The target was an Arm DNA-binding domain-containing protein from Muribaculaceae.

Target sequence: MDICTKVALRQRLLESGKITLYFDYYPPIRNPKTNKMQRHEYLGIYLYGNPTNKVQRDFNQAMLEKGELLRCRRQEQVINWKNSVNLPPG

Starting binder sequence: GMSDEEILAELQEINERAQKLAKAIRESSAFRELKRIVESGEDNGNLTILAIFSTITAFLDGIEVFKPQVEDFKEQVEEENQ

Predicted complex (target, then binder):
Amino acid sequence: MDICTKVALRQRLLESGKITLYFDYYPPIRNPKTNKMQRHEYLGIYLYGNPTNKVQRDFNQAMLEKGELLRCRRQEQVINWKNSVNLPPG
Amino acid sequence: GMSDEEILAELQEINERAQKLAKAIRESSAFRELKRIVESGEDNGNLTILAIFSTITAFLDGIEVFKPQVEDFKEQVEEENQ
């Protein structure tokens, strides 16, 4: 079995001070829906970059937990794509 | 329909215009004053001021995230031509 793509959950700081979450695919993967190589996937999840109270900290924690769940699901999908890739698409 | 190269060219032009607009907004006197009012607490809970600031900020955030997504698409198009 060759090297399988890793799905990392990454953060990008925005000028507003918010943080946006995205996946980093290392190495890039072929997206089976588009048949295009994909390096990043932005999740549309934003965090408070400097949380100032418990509500904001709890929100950030909940969103990070959501992001990690999504990462685990994507990691599993990538493994399944790798295991089936020796056949033509379909 | 449009080819991926044609789509990319249009997205790059949109991104160039969007980045210029975002810069103009951030540098505007109106936005800088609005930001100062909200960050200092001088808005006094004025919901319209808070909503305008929130809306403009979300718009700027979206433009900022758009740029790397266009760059990713460019790499996809270039890799498919190999």

All structures and effects described here were computed, and none was confirmed by experiment.

The Arg26Pro/Glu75Thr mutant ranked far lower than the starting design, which remained the incumbent, the best design so far. Binder Arg26, in helix 1, had rested against target Glu15, and binder Glu75, in helix 3, had formed a salt bridge with target Arg39. The mutant could not be placed reliably on the target. Threonine lacks the charge for that bridge, and proline probably disturbed helix 1, since it cannot donate a backbone hydrogen bond.

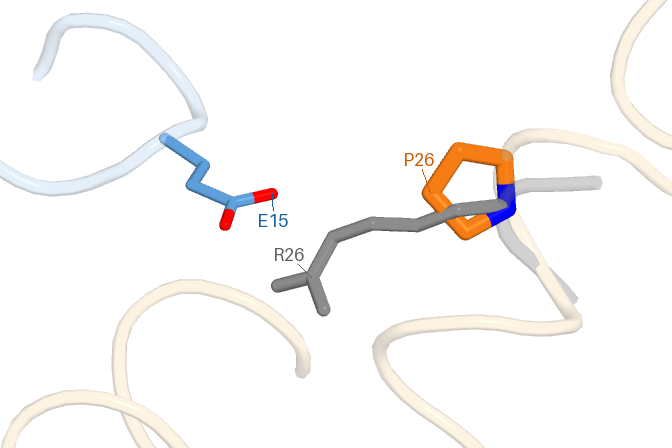
Arg26Pro near target Glu15, overlaid on the incumbent's pose, with the old side chain gray, the new one orange and the target's residue blue. Only one of the repeated predictions is pictured each time, with dashes for its possible hydrogen bonds; the text counts only contacts that most of the models share.

With Glu64Ala/Val65Ala, predicted affinity decreased sharply. In binder helix 3, Glu64 had lain against target Leu14 and Glu15 and hydrogen-bonded to the latter's backbone, while Val65 had touched target Leu14, Thr20 and Tyr42. Two methyl groups probably covered too little of this surface, though the mutant's binding mode was uncertain.

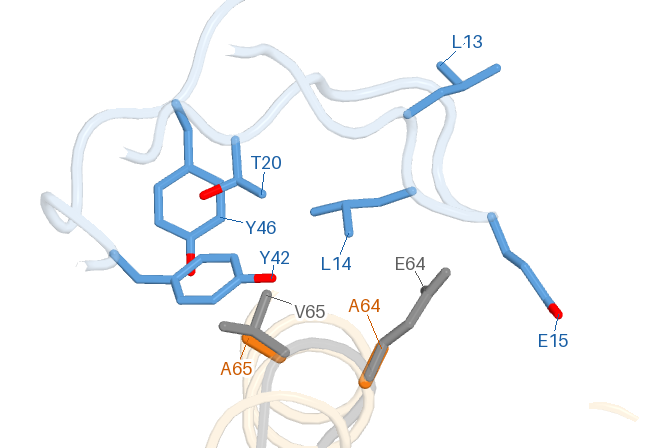
Glu64Ala/Val65Ala overlaid on the incumbent's pose, near target Leu14, Glu15, Thr20 and Tyr42.

Asp4Asn/Glu79Gln ranked much lower. Binder Asp4, in helix 1, had paired with target Lys36, whereas binder Glu79, in helix 3, had only grazed target Met37. Both mutations preserved shape while removing a negative charge. No dependable complex emerged, but the loss of attraction to the lysine offered a plausible explanation.

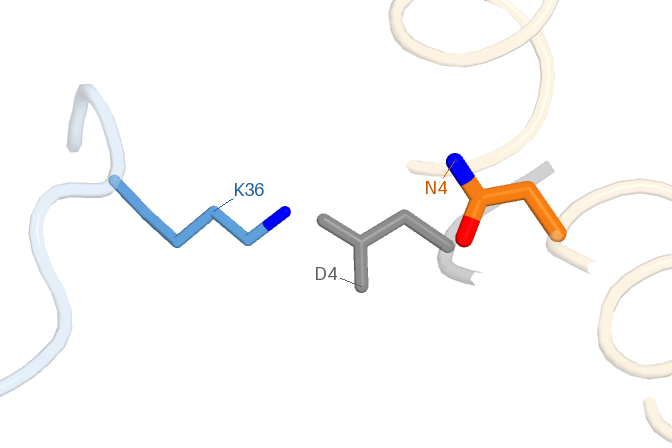
Asp4Asn with target Lys36.

Asp61Gln/Gln76Thr brought a large decrease in predicted affinity and left the binder's position in doubt. In helix 3, Asp61 had touched target Leu14, hydrogen-bonded to Ser16 and formed a salt bridge with Lys18. Binder Gln76, farther along that helix, had lain against target Lys36 and Met37 and hydrogen-bonded to the methionine's backbone. Either the lost charge at 61 or the shorter reach at 76 could have been responsible.

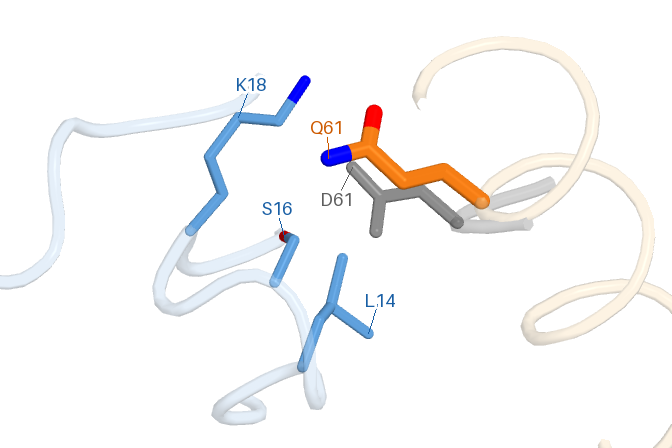
Asp61Gln overlaid on the incumbent's pose, with target Leu14, Ser16 and Lys18.

The Ser54Ala/Phe73Leu mutant ranked lower. Both binder positions lay in helix 3, where Ser54 had made no consistent contact with the target and Phe73 had leaned on target Lys36. Leucine offers a lysine's aliphatic chain less surface than a ring does, but without a trustworthy model of the complex, the contacts did not settle the cause.

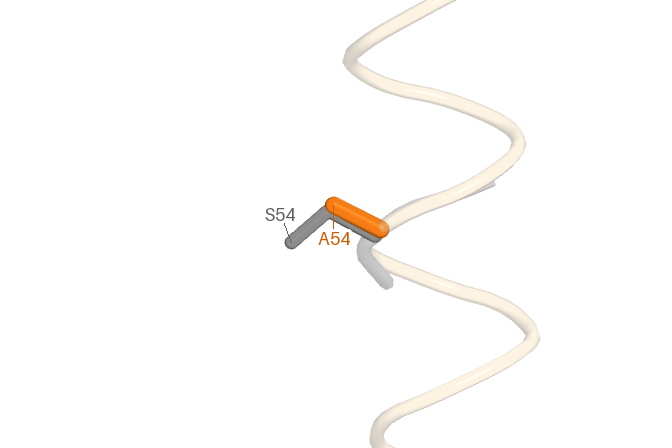
Ser54Ala, with no target residue close enough to be drawn.

Predicted affinity decreased steeply for Asp4Glu/Glu64Tyr, which had no well-defined placement. Glutamate kept the charge that binder Asp4 had presented to target Lys36, but on a longer arm. Tyrosine put a bulky ring where binder Glu64 had met the backbone of target Glu15. Either polar contact may have depended on the original geometry.

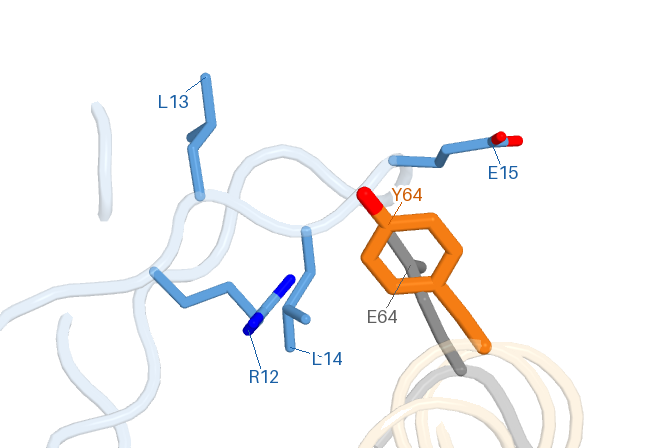
Glu64Tyr overlaid on the incumbent's pose, beside target Arg12, Leu13, Leu14 and Glu15.

Phe73Ile/Glu75Asp ranked about level with the incumbent, which was retained. The binder's Phe73 had touched target Lys36 and its Glu75 had bridged to target Arg39, yet neither shorter replacement made steady contact with the target. Both interactions therefore appeared dispensable. In hindsight, this made proline the likelier cause of the drop with Arg26Pro/Glu75Thr.

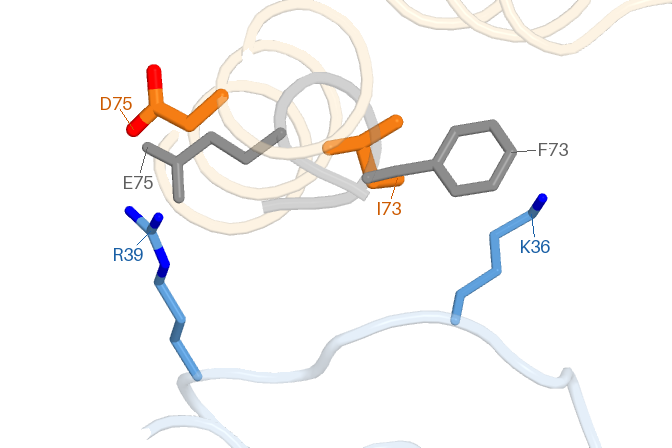
Phe73Ile/Glu75Asp with target Lys36 and Arg39.

For Asp4Gln/Gln69Ile, predicted affinity decreased, and the docking was uncertain. Binder position 4 again lost the charge that had paired with target Lys36. In helix 3, binder Gln69 had rested on target Tyr42. Isoleucine, which branches close to the backbone, may have lacked the reach or flexibility to do the same.

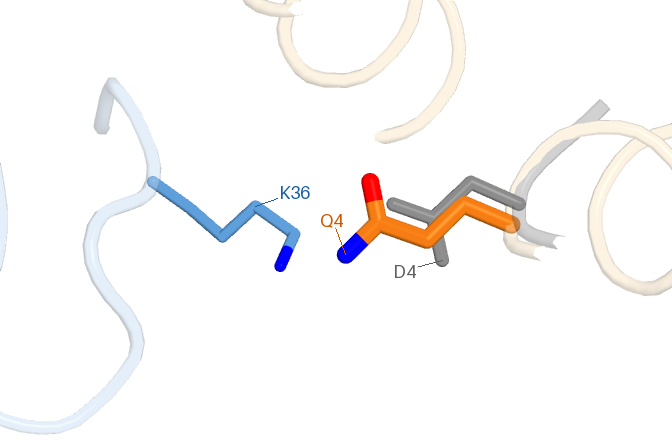
Asp4Gln with target Lys36.

Asp72Thr/Glu79Tyr ranked well below the incumbent and gave no reliable arrangement of the two chains. Binder Asp72, in helix 3, had both touched and hydrogen-bonded to target His40, and a threonine hydroxyl may have been a poor substitute for its carboxylate. The effect of tyrosine at binder position 79, previously only just in reach of target Met37, could not be separated out.

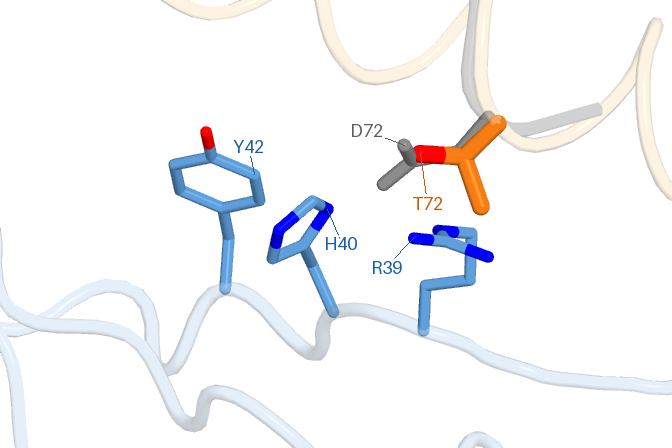
Asp72Thr overlaid on the incumbent's pose, near target Arg39, His40 and Tyr42.

A large decrease in predicted affinity followed Asp72Leu/Gln76His. The leucine side chain could not reproduce binder Asp72's hydrogen bond to target His40, and histidine replaced the flexible Gln76 with a ring beside target Lys36 and Met37. Altering two neighboring turns of the helix may have spoiled its fit, although the resulting pose was too uncertain to show how.

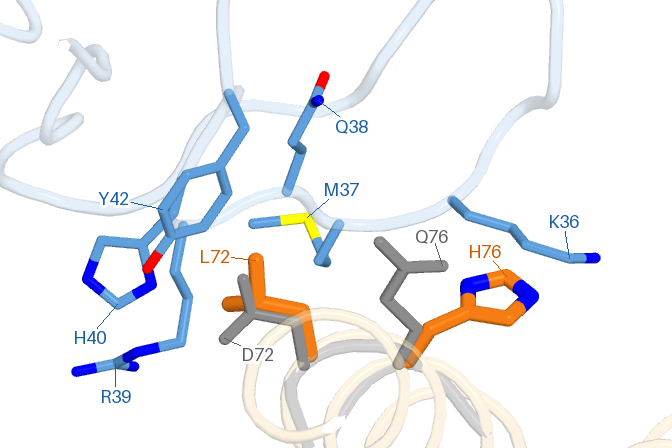
Asp72Leu/Gln76His overlaid on the incumbent's pose, alongside target Lys36, Met37, Arg39 and His40.

The Glu64Gln/Phe73Leu mutant ranked far lower, with no convincing binding mode. Binder Glu64 had sat near the like charge of target Glu15, so neutralizing it might have been expected to help. Its carboxylate may instead have been the better partner for that residue's backbone. The accompanying change beside target Lys36 prevented a firm assignment.

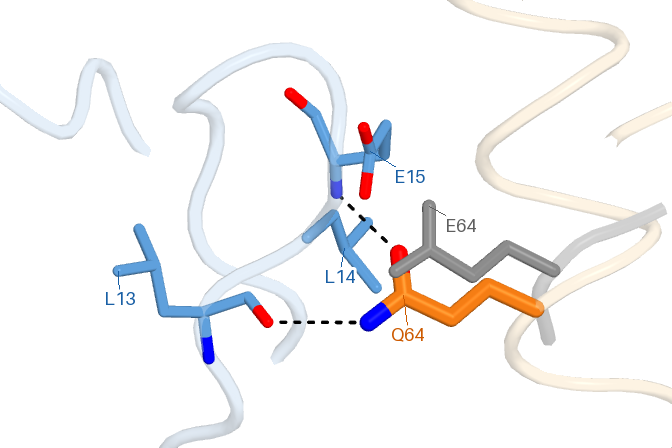
Glu64Gln with target Leu13, Leu14 and Glu15.

Glu79Trp/Glu80Tyr left predicted affinity essentially unchanged and was not adopted. Where binder Glu79 had only brushed target Met37, tryptophan packed against both Met37 and Arg30. At the end of helix 3, however, Tyr80 made no lasting contact, giving up Glu80's packing and salt bridge with target Lys36. Binder Glu75 also settled against target Arg39, while binder Val65 lost touch with target Thr20. The gains and losses may have canceled.

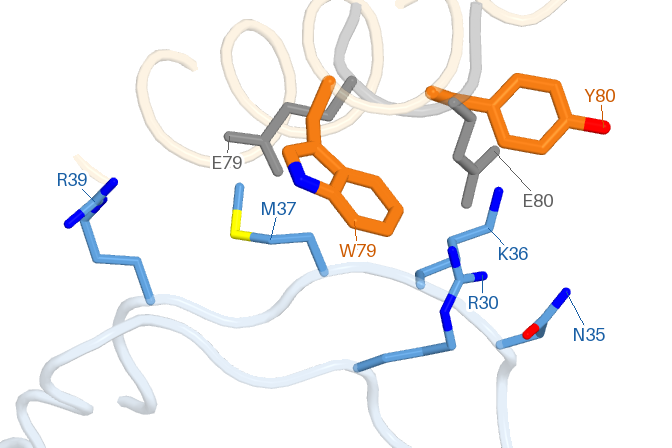
Glu79Trp/Glu80Tyr with target Arg30, Asn35, Lys36, Met37 and Arg39.

Glu64Gln/Gln76Ala ranked lower, and its placement was unresolved. The binder again lacked its carboxylate beside target Glu15, and alanine at 76 had no amide to offer the backbone of target Met37 and little surface for packing. Glutamine at 64 had now accompanied a decline with two different partners, which cast suspicion on it without isolating its effect.

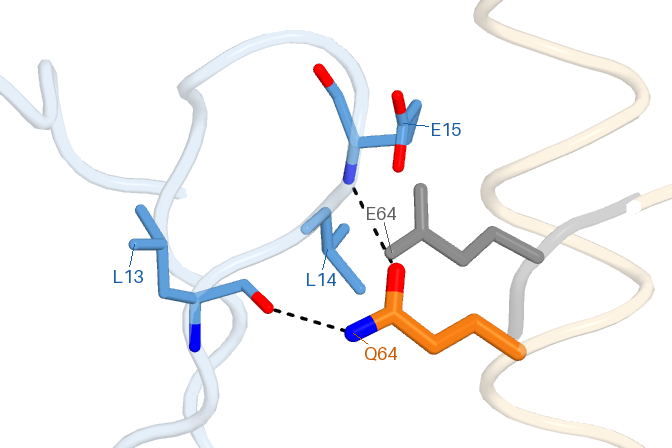
Glu64Gln beside target Leu13, Leu14 and Glu15.

Predicted affinity decreased greatly with Glu64Met/Phe73Pro, for which no credible pose was found. Methionine might have covered target Leu14, but it was a poor replacement for binder Glu64 as a hydrogen-bond partner. Proline at 73 probably bent or loosened helix 3, a more serious matter than losing the phenylalanine's contact with target Lys36.

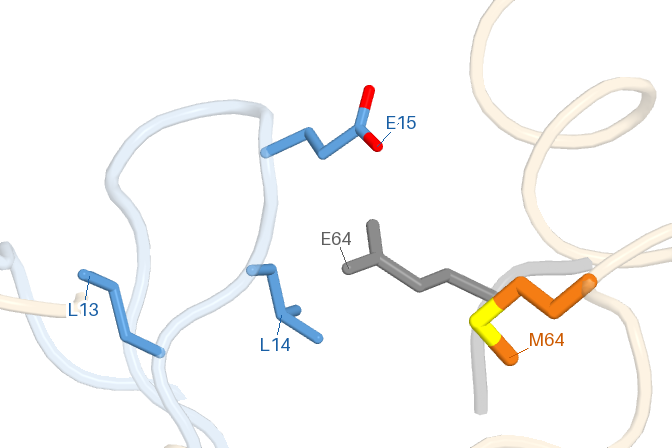
Glu64Met overlaid on the incumbent's pose, near target Leu13, Leu14 and Glu15.

Asp72Glu/Phe73Leu ranked much lower and could not be docked with confidence. Glutamate kept the charge of binder Asp72, but its extra methylene may have carried the carboxylate out of position for target His40. Because Phe73Ile had already suggested that binder contact with target Lys36 from position 73 was expendable, position 72 was the stronger suspect.

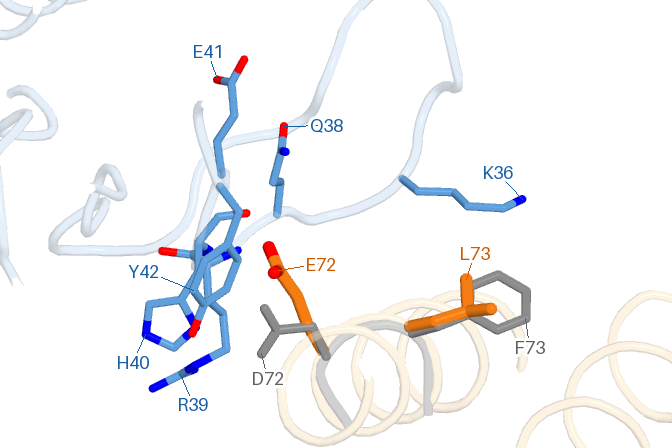
Asp72Glu/Phe73Leu overlaid on the incumbent's pose, with target residues including Lys36, Arg39, His40 and Tyr42.

With Pro68Trp/Phe73Leu, predicted affinity increased sharply, and the mutant became the incumbent. Binder Pro68, in helix 3, had touched target Arg12 and Tyr42. Tryptophan kept both contacts and extended to target Leu14, which binder Val65 no longer touched. Its broad indole ring plausibly suited this patch of aliphatic and aromatic surface, and removing a proline may also have steadied the helix. Leu73 made no regular target contact and had appeared in three lower-ranking mutants, so tryptophan was the likelier source of the gain, although it was never tested alone.

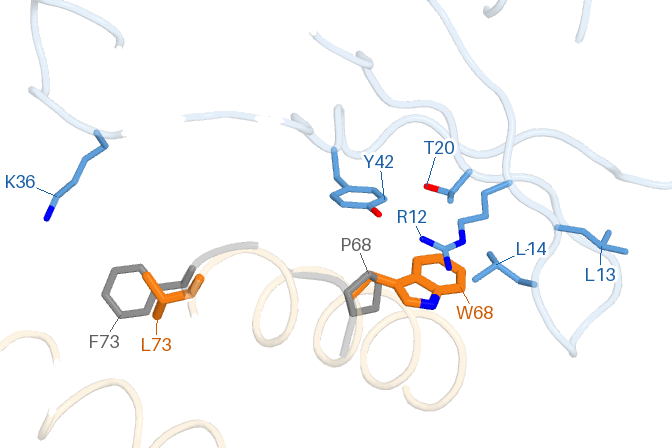
Pro68Trp/Phe73Leu with target residues including Arg12, Leu14, Lys36 and Tyr42.

Gln69Met/Glu79Met, built on that design, ranked higher and took over as the incumbent. Binder Met69 lay against target Tyr42 as glutamine had, but with a less polar side chain. Binder Met79 packed against target Pro28 and Met37, where glutamate had made only glancing contact with Met37. Flexible hydrophobic chains probably suited both surfaces.

The neighboring contacts shifted too. Binder Glu80 gained a hydrogen bond to the backbone of target Met37 as binder Gln76 lost its own. Relative to the previous incumbent, Gln76 also gained packing against target Lys36, and binder Glu75 gained a salt bridge to target Arg39. The improvement could not be assigned to either methionine alone.

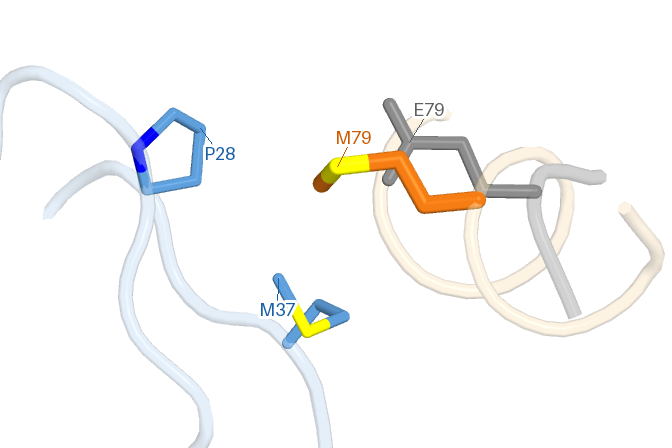
Glu79Met with target Pro28 and Met37.

Glu64Asp/Gln76Arg ranked lower than the new incumbent. Binder Asp64 preserved the packing against target Leu14 and Glu15 and the backbone hydrogen bond, and it no longer lay close to the charge of Glu15. Binder Arg76 still touched target Lys36 and Met37, but brought a positive charge next to the lysine. Binder Met79 lost its contacts with target Pro28 and Met37, and binder Glu80 lost a salt bridge that it made with target Arg30 in the incumbent. Repulsion at 76 may thus have dislodged the end of the helix, though a cost from Asp64 could not be excluded.

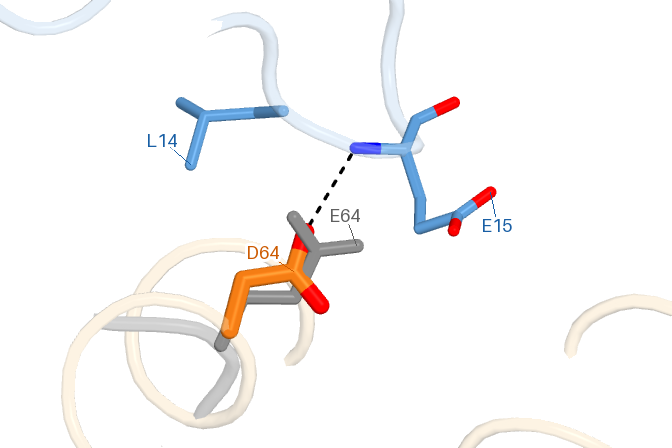
Glu64Asp with target Leu14 and Glu15.

The best design overall therefore carried Pro68Trp/Gln69Met/Phe73Leu/Glu79Met. It ranked far higher than the starting design, and its interface was predicted with confidence.

Final binder sequence: GMSDEEILAELQEINERAQKLAKAIRESSAFRELKRIVESGEDNGNLTILAIFSTITAFLDGIEVFKWMVEDLKEQVEMENQ

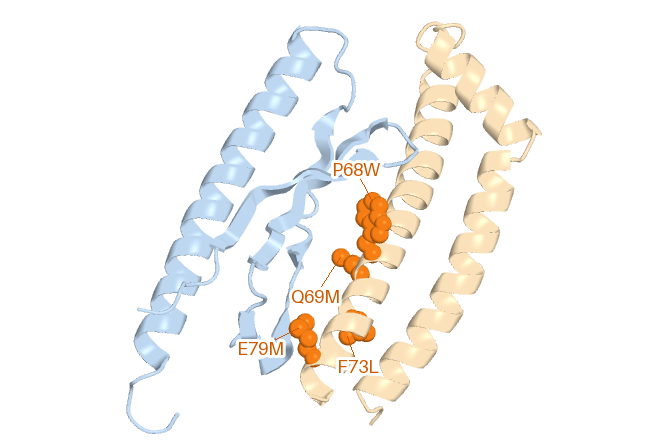
The whole final complex, with the target pale blue, the binder pale orange and the side chains that differ from the start shown as orange spheres.

Against this target, the predictions favored an interface carried mainly by binder helix 3. Its hydrophobic contacts came from a large aromatic residue at 68, spanning target Arg12, Leu14 and Tyr42, from valine at 65 and methionine at 69 against Tyr42, and from methionine at 79 against target Pro28 and Met37.

Around these, the favored binder kept Asp61 for target Ser16 and Lys18, Glu64 for the backbone of target Glu15, Asp72 for target His40, and Glu80 for target Arg30 and the Met37 backbone. Neutral Gln76 lay against target Lys36 and Met37, while helix 1 supplied Asp4 for target Lys36 and Arg26 for target Glu15. Binder positions 73 and 75 appeared more tolerant.

Since mutations always came in pairs, these preferences remained inferences. The predictions argued against introducing proline into the helices, placing a positive charge beside target Lys36, and neutralizing or resizing the binder's acidic residues at 4, 61, 64 and 72.